# Shaping a minibinder against a Trichoderma NIPSNAP protein

The target is a NIPSNAP domain-containing protein from the fungus Trichoderma. Its binding site is a stretch of beta sheet, rich in aromatic and aliphatic side chains, together with the neighboring loops.

Target sequence: MKFQTLAPVLSSTVAIFTHAATAQKTICAGTTGEWFSMAVYPQIHNATYDSTFDMGYYSQQQMPWIYSLFKPFGMTGYTITTLGLDAPYSTLTLMYFPTAEQFEEALAAHGDEIFARVPLFSSEYPPHYIGQVYNITV

Starting minibinder, 65 residues: MPEREIDVTVELDGEERTFTVRFQRLNENIVKIIVAGLGDYDLEQQIAILLAVDAAIAAAEAADQ

Co-folded model of the target and the binder:
Amino acid sequence: MKFQTLAPVLSSTVAIFTHAATAQKTICAGTTGEWFSMAVYPQIHNATYDSTFDMGYYSQQQMPWIYSLFKPFGMTGYTITTLGLDAPYSTLTLMYFPTAEQFEEALAAHGDEIFARVPLFSSEYPPHYIGQVYNITV
Amino acid sequence: MPEREIDVTVELDGEERTFTVRFQRLNENIVKIIVAGLGDYDLEQQIAILLAVDAAIAAAEAADQ
């Protein structure tokens, strides 16, 4: 039988909903030395399952709440990026701290309660990365 | 888990760039990463690089399974 060409239509018409809908704070990327935490929320769409993500709740409730919890630990800002409909993730969030230790302390204090709320806005739990913004040396 | 190193190739503005990435899985939820030169790029480019890094790490860890 013929394959449906929905994927080509979706991929050719996928609008990147980055930044214009969801940016909470403009952070100048490329600040050398700053540490980031990256969360990516899986986007799964197949014949029997569609993942869900509530950007309204996430951007208006979850992330401001996380910021209130992490600011005392030195969190300097965050960005929320909406990715395209054909991307493996629907949403990518960066949170910034001056040091890795500050993020680790914030996560130790509040990580369990933060992760407990994920089902309120996402069908999928996000993998996380922590890292440091580096320039090319010297 | 021990630190590992991989090369990740990303297309940026029509050109391929290769980044050396060191990563260490801290637990089932968190991976620590260092991407050489990440700070030379703007936010949109950093996101593209980090998404490629995510895919490469997932592939490397799947090969371990």

Every structure and every effect on binding described here comes from computation rather than experiment. Each candidate is made from the running best, initially the starting design, and compared with it.

## The helix face and the paired strand

The binder's third strand pairs with the target's backbone at His128 and Ile130. The loop after it follows target Tyr134 and Asn135, and the binder's helix lies across the target's sheet.

L51A: a far worse binder, by prediction. Leu51, on the binder's helix, nestles against target Leu83, Tyr89 and Leu92. With alanine there, the complex cannot be modelled with confidence. A methyl group is probably too short to reach this hydrophobic patch, leaving a gap under the helix.

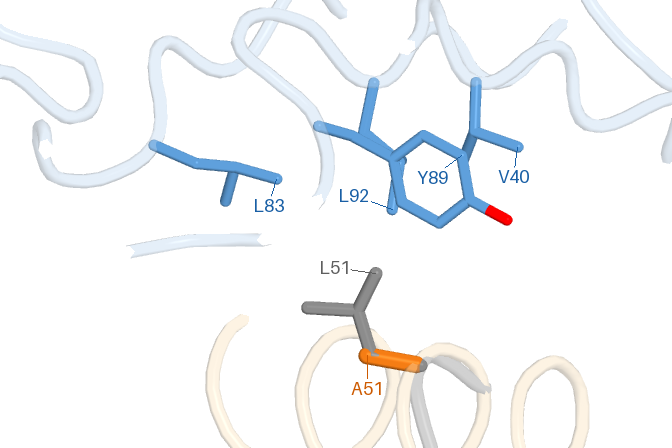
L51A overlaid on the earlier pose, with the old side chain gray, the new one orange, and target Val40, Leu83, Tyr89 and Leu92 blue. Each close-up shows one of several predicted models, with close polar atoms joined by dashes; the discussion ignores those that don't recur across predictions.

I33A, when placed in the running best, shifts predicted binding unfavorably. Binder Ile33 hydrogen-bonds through its backbone to target Ile130, while its side chain rests on target Phe36 and Tyr129. The candidate has no reliable placement. Alanine can make the same backbone bond, so the likely loss is the side chain's cover over the aromatic rings.

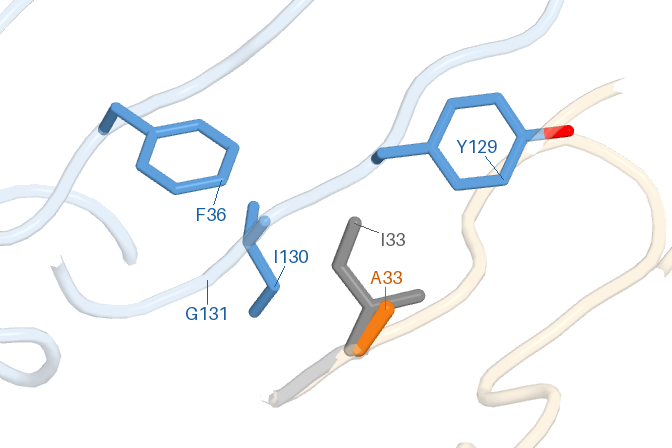
I33A overlaid on the earlier pose, with target Phe36, Tyr129 and Ile130.

Looking at Q46T, the computed verdict is strongly unfavorable. Gln46, in the binder's helix, only grazes target Ala29, Gly30 and Val133, and the threonine version yields no trustworthy complex. Such light contacts do not explain so large a drop, though beta-branched threonine is generally less comfortable in a helix.

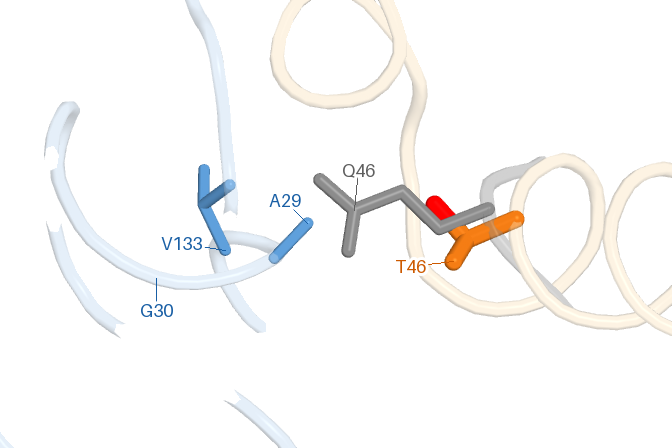
Q46T beside target Ala29, Gly30 and Val133.

The candidate with L26H and D40L, set against the running best, is predicted to be a weaker binder. Leu26, on the binder's second strand, brushes target Ile130, and Asp40, in its loop, leans on target Asn135. Where the new side chains would sit is uncertain. Leucine may be a poor partner for the polar asparagine, but either change could be responsible.

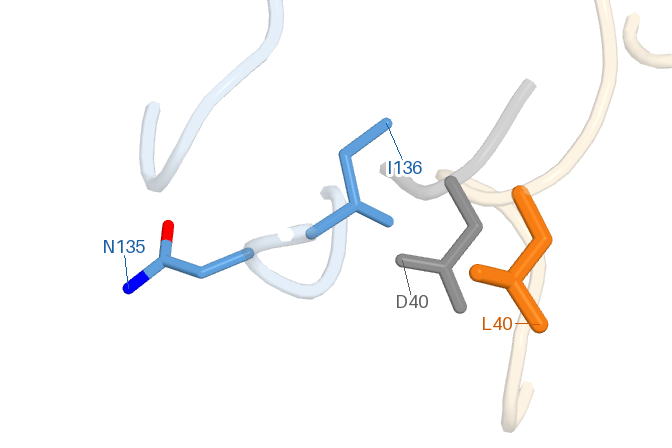
D40L beside target Asn135 and Ile136.

It seems from the model that the D54E candidate binds less strongly than the running best. Asp54, on the binder's helix, sits against target Tyr89 and Tyr129 and hydrogen-bonds to them. Glutamate keeps the charge but gives no dependable pose, which suggests that its extra methylene carries the carboxylate past the spot these tyrosines favor.

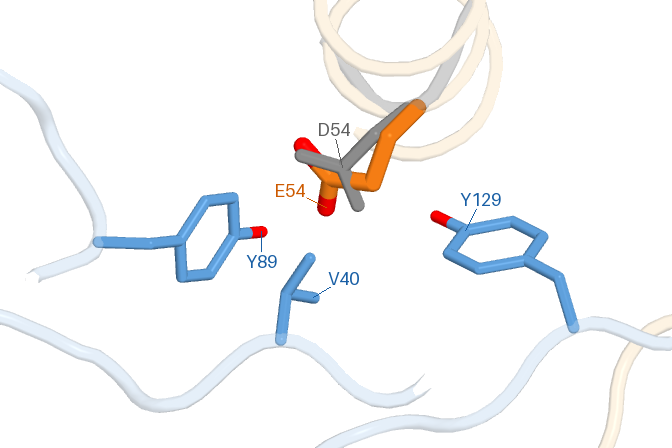
D54E overlaid on the earlier pose, with target Val40, Tyr89 and Tyr129.

## Along the target's loops

V10H with A58R: a better predicted binder. Position 10, on the binder's first strand, has no lasting contact with the target as valine or histidine. Binder Ala58 has none either, but Arg58 reaches from the helix to hydrogen-bond with target Tyr89. That bond is a plausible source of the gain, although neither change is tested alone. Both are carried forward.

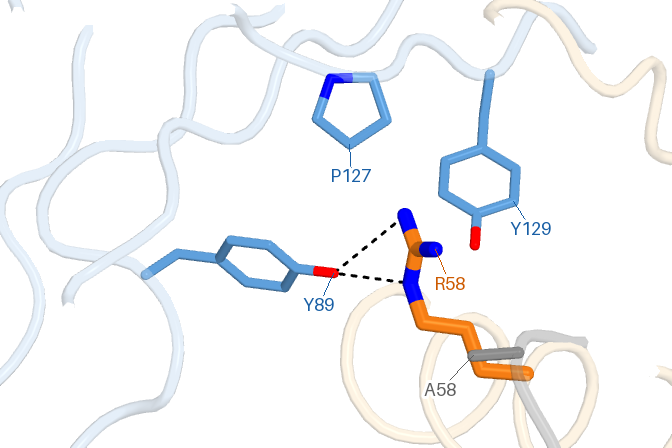
A58R with target Tyr89, Pro127 and Tyr129.

D40N, placed in the running best, shifts computed binding favorably. Binder Asn40 lies against target Asn135 as the aspartate does, and adds a hydrogen bond to the backbone of target Ile136. The side chains are nearly the same shape, but an amide can donate a hydrogen bond where a carboxylate only accepts. That ability, or the removal of the charge, may account for the gain. The change is kept.

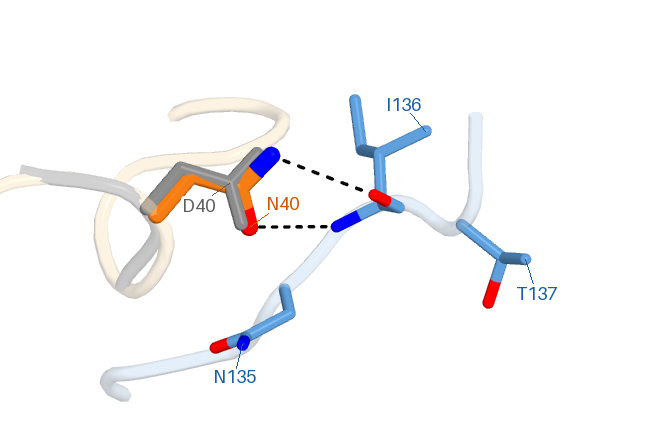
D40N with target Asn135, Ile136 and Thr137.

Looking at I34D, the predicted verdict is strongly favorable. Ile34, on the binder's third strand, offers target Tyr134 only nonpolar contact. Asp34 stays against the tyrosine and also hydrogen-bonds to it. Tyrosine has a polar hydroxyl as well as a ring, so a short acceptor can plausibly suit it better than a hydrocarbon does. This candidate becomes the running best.

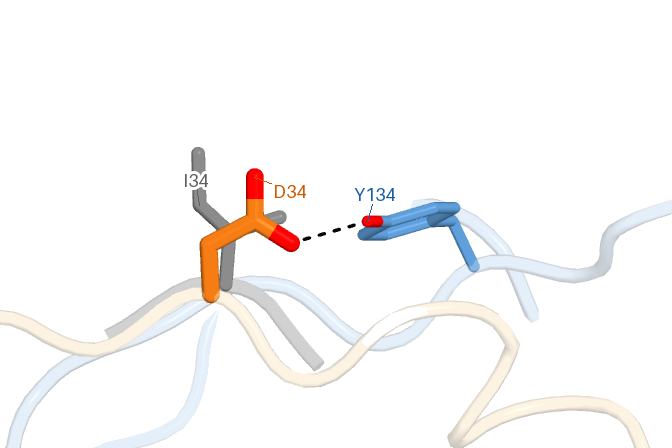
I34D beside target Tyr134.

## The binder's loop and the start of its helix

The Q46M candidate, set against the running best, is expected to be a far weaker binder. Binder Gln46 now lightly touches target Tyr96 and Val133, and with methionine no convincing complex emerges. Methionine suits helices and has about the reach of glutamine, so helix preference cannot explain both this result and Q46T. Each removes the amide, which may matter in a way the contacts do not show.

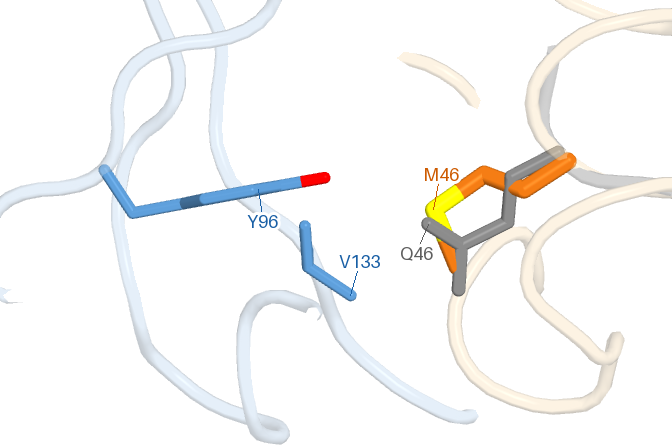
Q46M overlaid on the earlier pose, with target Tyr96 and Val133.

It seems that the candidate with G39A and N40D binds far less strongly in the model than the running best. Binder Gly39 makes a backbone hydrogen bond with target Tyr134, and binder Asn40 bonds to the backbone of target Ile136. The candidate's own contacts are unresolved. N40D undoes an earlier gain, and alanine may also strain a loop shape that glycine adopts easily, but their shares cannot be separated.

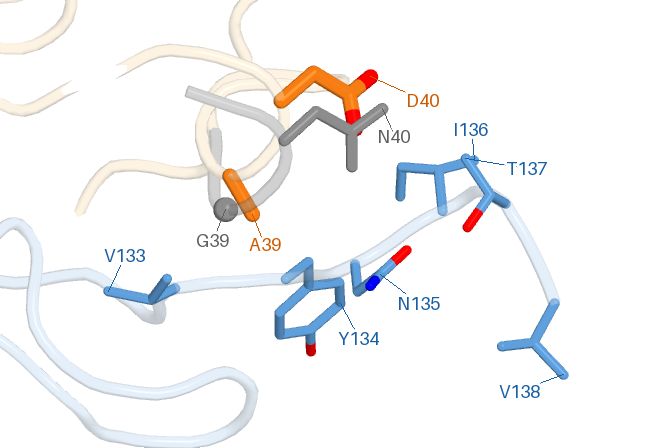
G39A and N40D along the target stretch from Val133 to Val138.

D34E with L43F: a far worse binder, as computed. Binder Glu34 keeps the aspartate's hydrogen bond and packing with target Tyr134. In the helix, binder Leu43 touches target Ala29, while Phe43 also reaches target Thr79 and Leu94. However, the binder shifts, and its Ile47 loses contact with target Leu94. The bulky ring may wedge the helix out of place, or the longer glutamate may displace the strand. New contacts at one position need not mean a better fit overall.

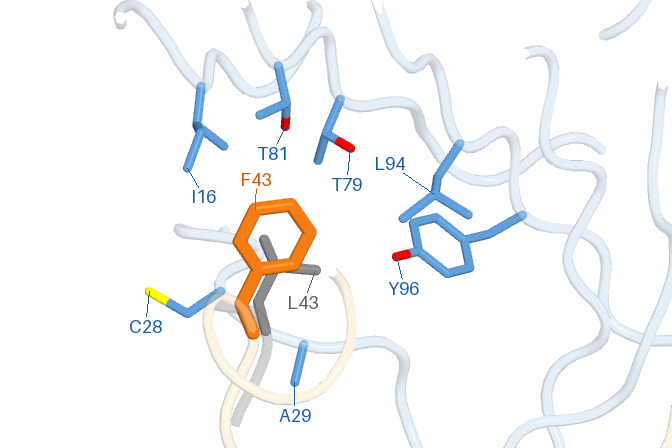
L43F among target residues including Ala29, Thr79 and Leu94.

## Across the helix, strand and loop

D54H, when placed in the running best, moves predicted binding in an unfavorable direction. Binder His54 retains the hydrogen bonds and packing with target Tyr89 and Tyr129. The pose shifts, bringing binder Leu50 onto target Leu94 and binder Ile57 onto target Tyr129. These contacts do not explain the loss, but the larger ring may meet the tyrosines with poorer geometry than aspartate does.

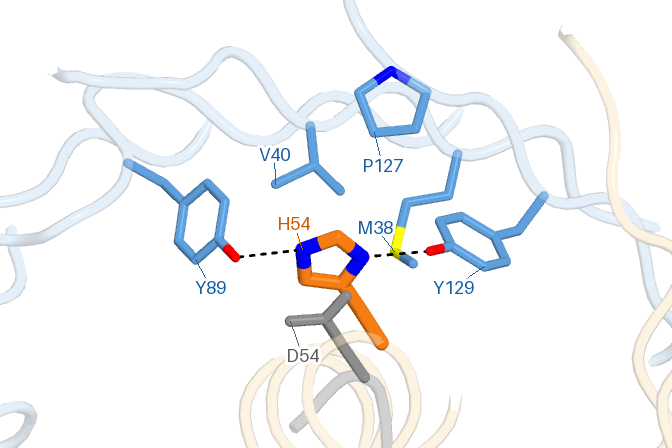
D54H with target Met38, Val40, Tyr89, Pro127 and Tyr129.

Looking at G37T with E44D, the modelled verdict is strongly unfavorable. Gly37, in the binder's loop, skims target Tyr134, Asn135 and Ile136, whereas Thr37 presses on Ile136. Binder position 44 makes no steady contact as either acid. The cause may therefore lie within the binder, since threonine restricts a loop more than glycine and aspartate supports a helix less well than glutamate. Neither change is isolated.

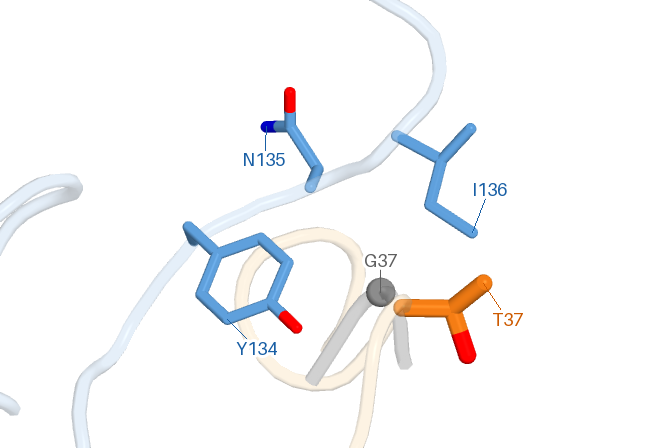
G37T beside target Tyr134, Asn135 and Ile136.

The A52L candidate, set against the running best, is predicted to be a roughly equivalent binder. Although it neighbors Leu51 in the binder's helix, position 52 does not consistently touch the target as alanine or leucine. The added hydrophobic bulk apparently finds little to bury against, and the change is not kept.

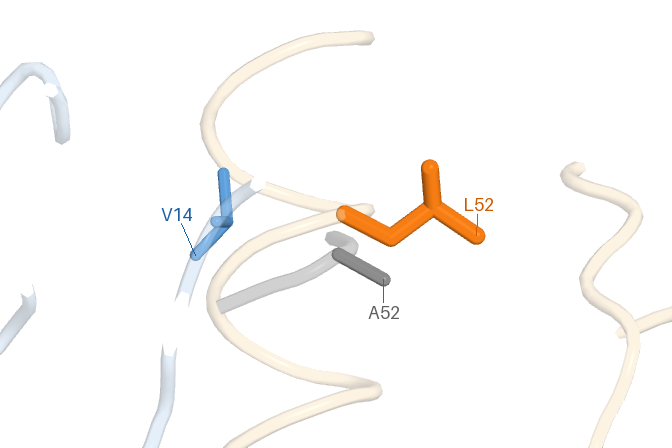
A52L with target Val14.

It seems from the prediction that the D54K candidate binds far less strongly than the running best. A long, positive side chain replaces the short carboxylate that bonds to target Tyr89 and Tyr129, and no credible pose results. Glutamate, histidine and lysine all reach farther than aspartate, which points to a tight limit on length. The reversed charge may add to the penalty here.

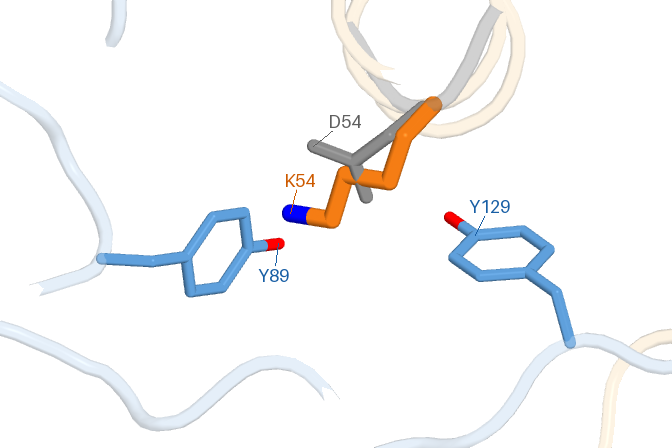
D54K overlaid on the earlier pose, with target Tyr89 and Tyr129.

D34P with E44T: a far worse predicted binder. Binder Asp34 hydrogen-bonds to target Tyr134, while binder Glu44 has no regular partner on the target. The candidate cannot be placed with any certainty. Proline lacks the carboxylate and tends to disrupt strands, making it a natural suspect, though threonine in the helix may contribute.

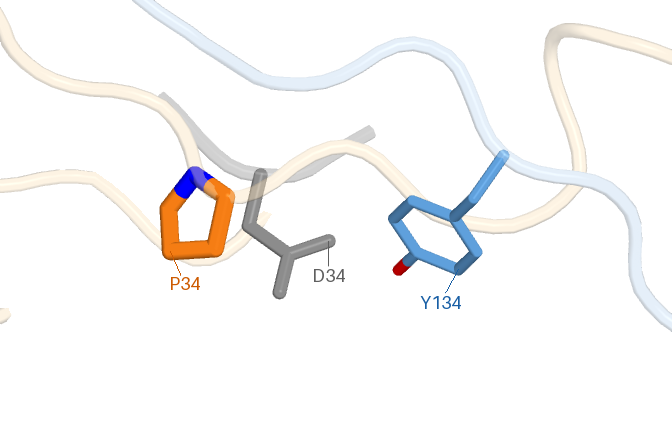
D34P overlaid on the earlier pose, with target Tyr134.

G39M, placed in the running best, shifts computed binding sharply for the worse. Binder Gly39 lies backbone to backbone with target Tyr134, and the methionine version settles into no clear arrangement. This change is made alone, so it supports what the G39A pair could only suggest: the loop probably needs glycine's small size or flexibility here.

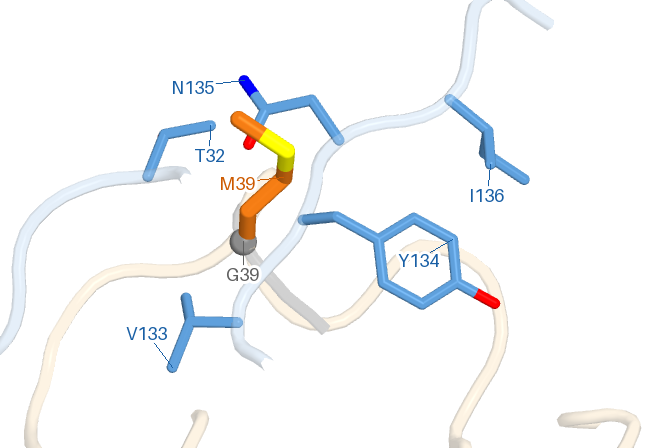
G39M overlaid on the earlier pose, with target Thr32 and Val133 through Ile136.

## The whole interface

The best design overall carries V10H, I34D, D40N and A58R. Its interface is modelled with confidence, and it is predicted to bind far better than the starting design.

Final sequence: MPEREIDVTHELDGEERTFTVRFQRLNENIVKIDVAGLGNYDLEQQIAILLAVDAAIRAAEAADQ

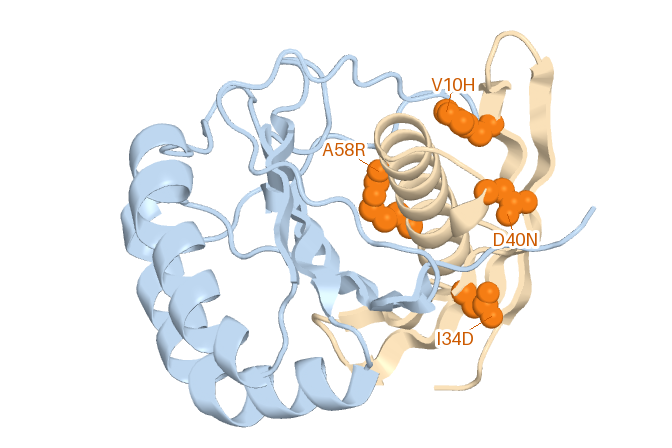
The final complex, with the target pale blue, the binder pale orange, and side chains that differ from the start as orange spheres.

The predictions favor a binder that pairs a strand with target His128 and Ile130 and covers the adjoining sheet with sizable aliphatic side chains. Binder Ile33 rests on target Phe36 and Tyr129, and binder Leu51 on target Leu83 and Leu92, and alanine serves poorly at either position. Binder Leu43, Ile47 and Leu50 complete the hydrophobic face of the helix.

Around that core, the predictions favor polar groups with the reach to meet a specific partner. On the binder, these are aspartate at 34 for target Tyr134, asparagine at 40 for the backbone of target Ile136, and aspartate at 54 for target Tyr89 and Tyr129. Arginine at binder position 58 also meets target Tyr89, though its benefit is seen only together with V10H.

They also favor keeping binder Gly39 and Gln46, even though the glutamine hardly meets the target, and avoiding longer side chains at binder position 54. On the weaker evidence of paired changes, they discourage proline or glutamate at 34, threonine at 37, leucine at 40 and phenylalanine at 43. Once the hydrophobic patch is covered, this target appears to reward well-placed hydrogen bonds more than added bulk.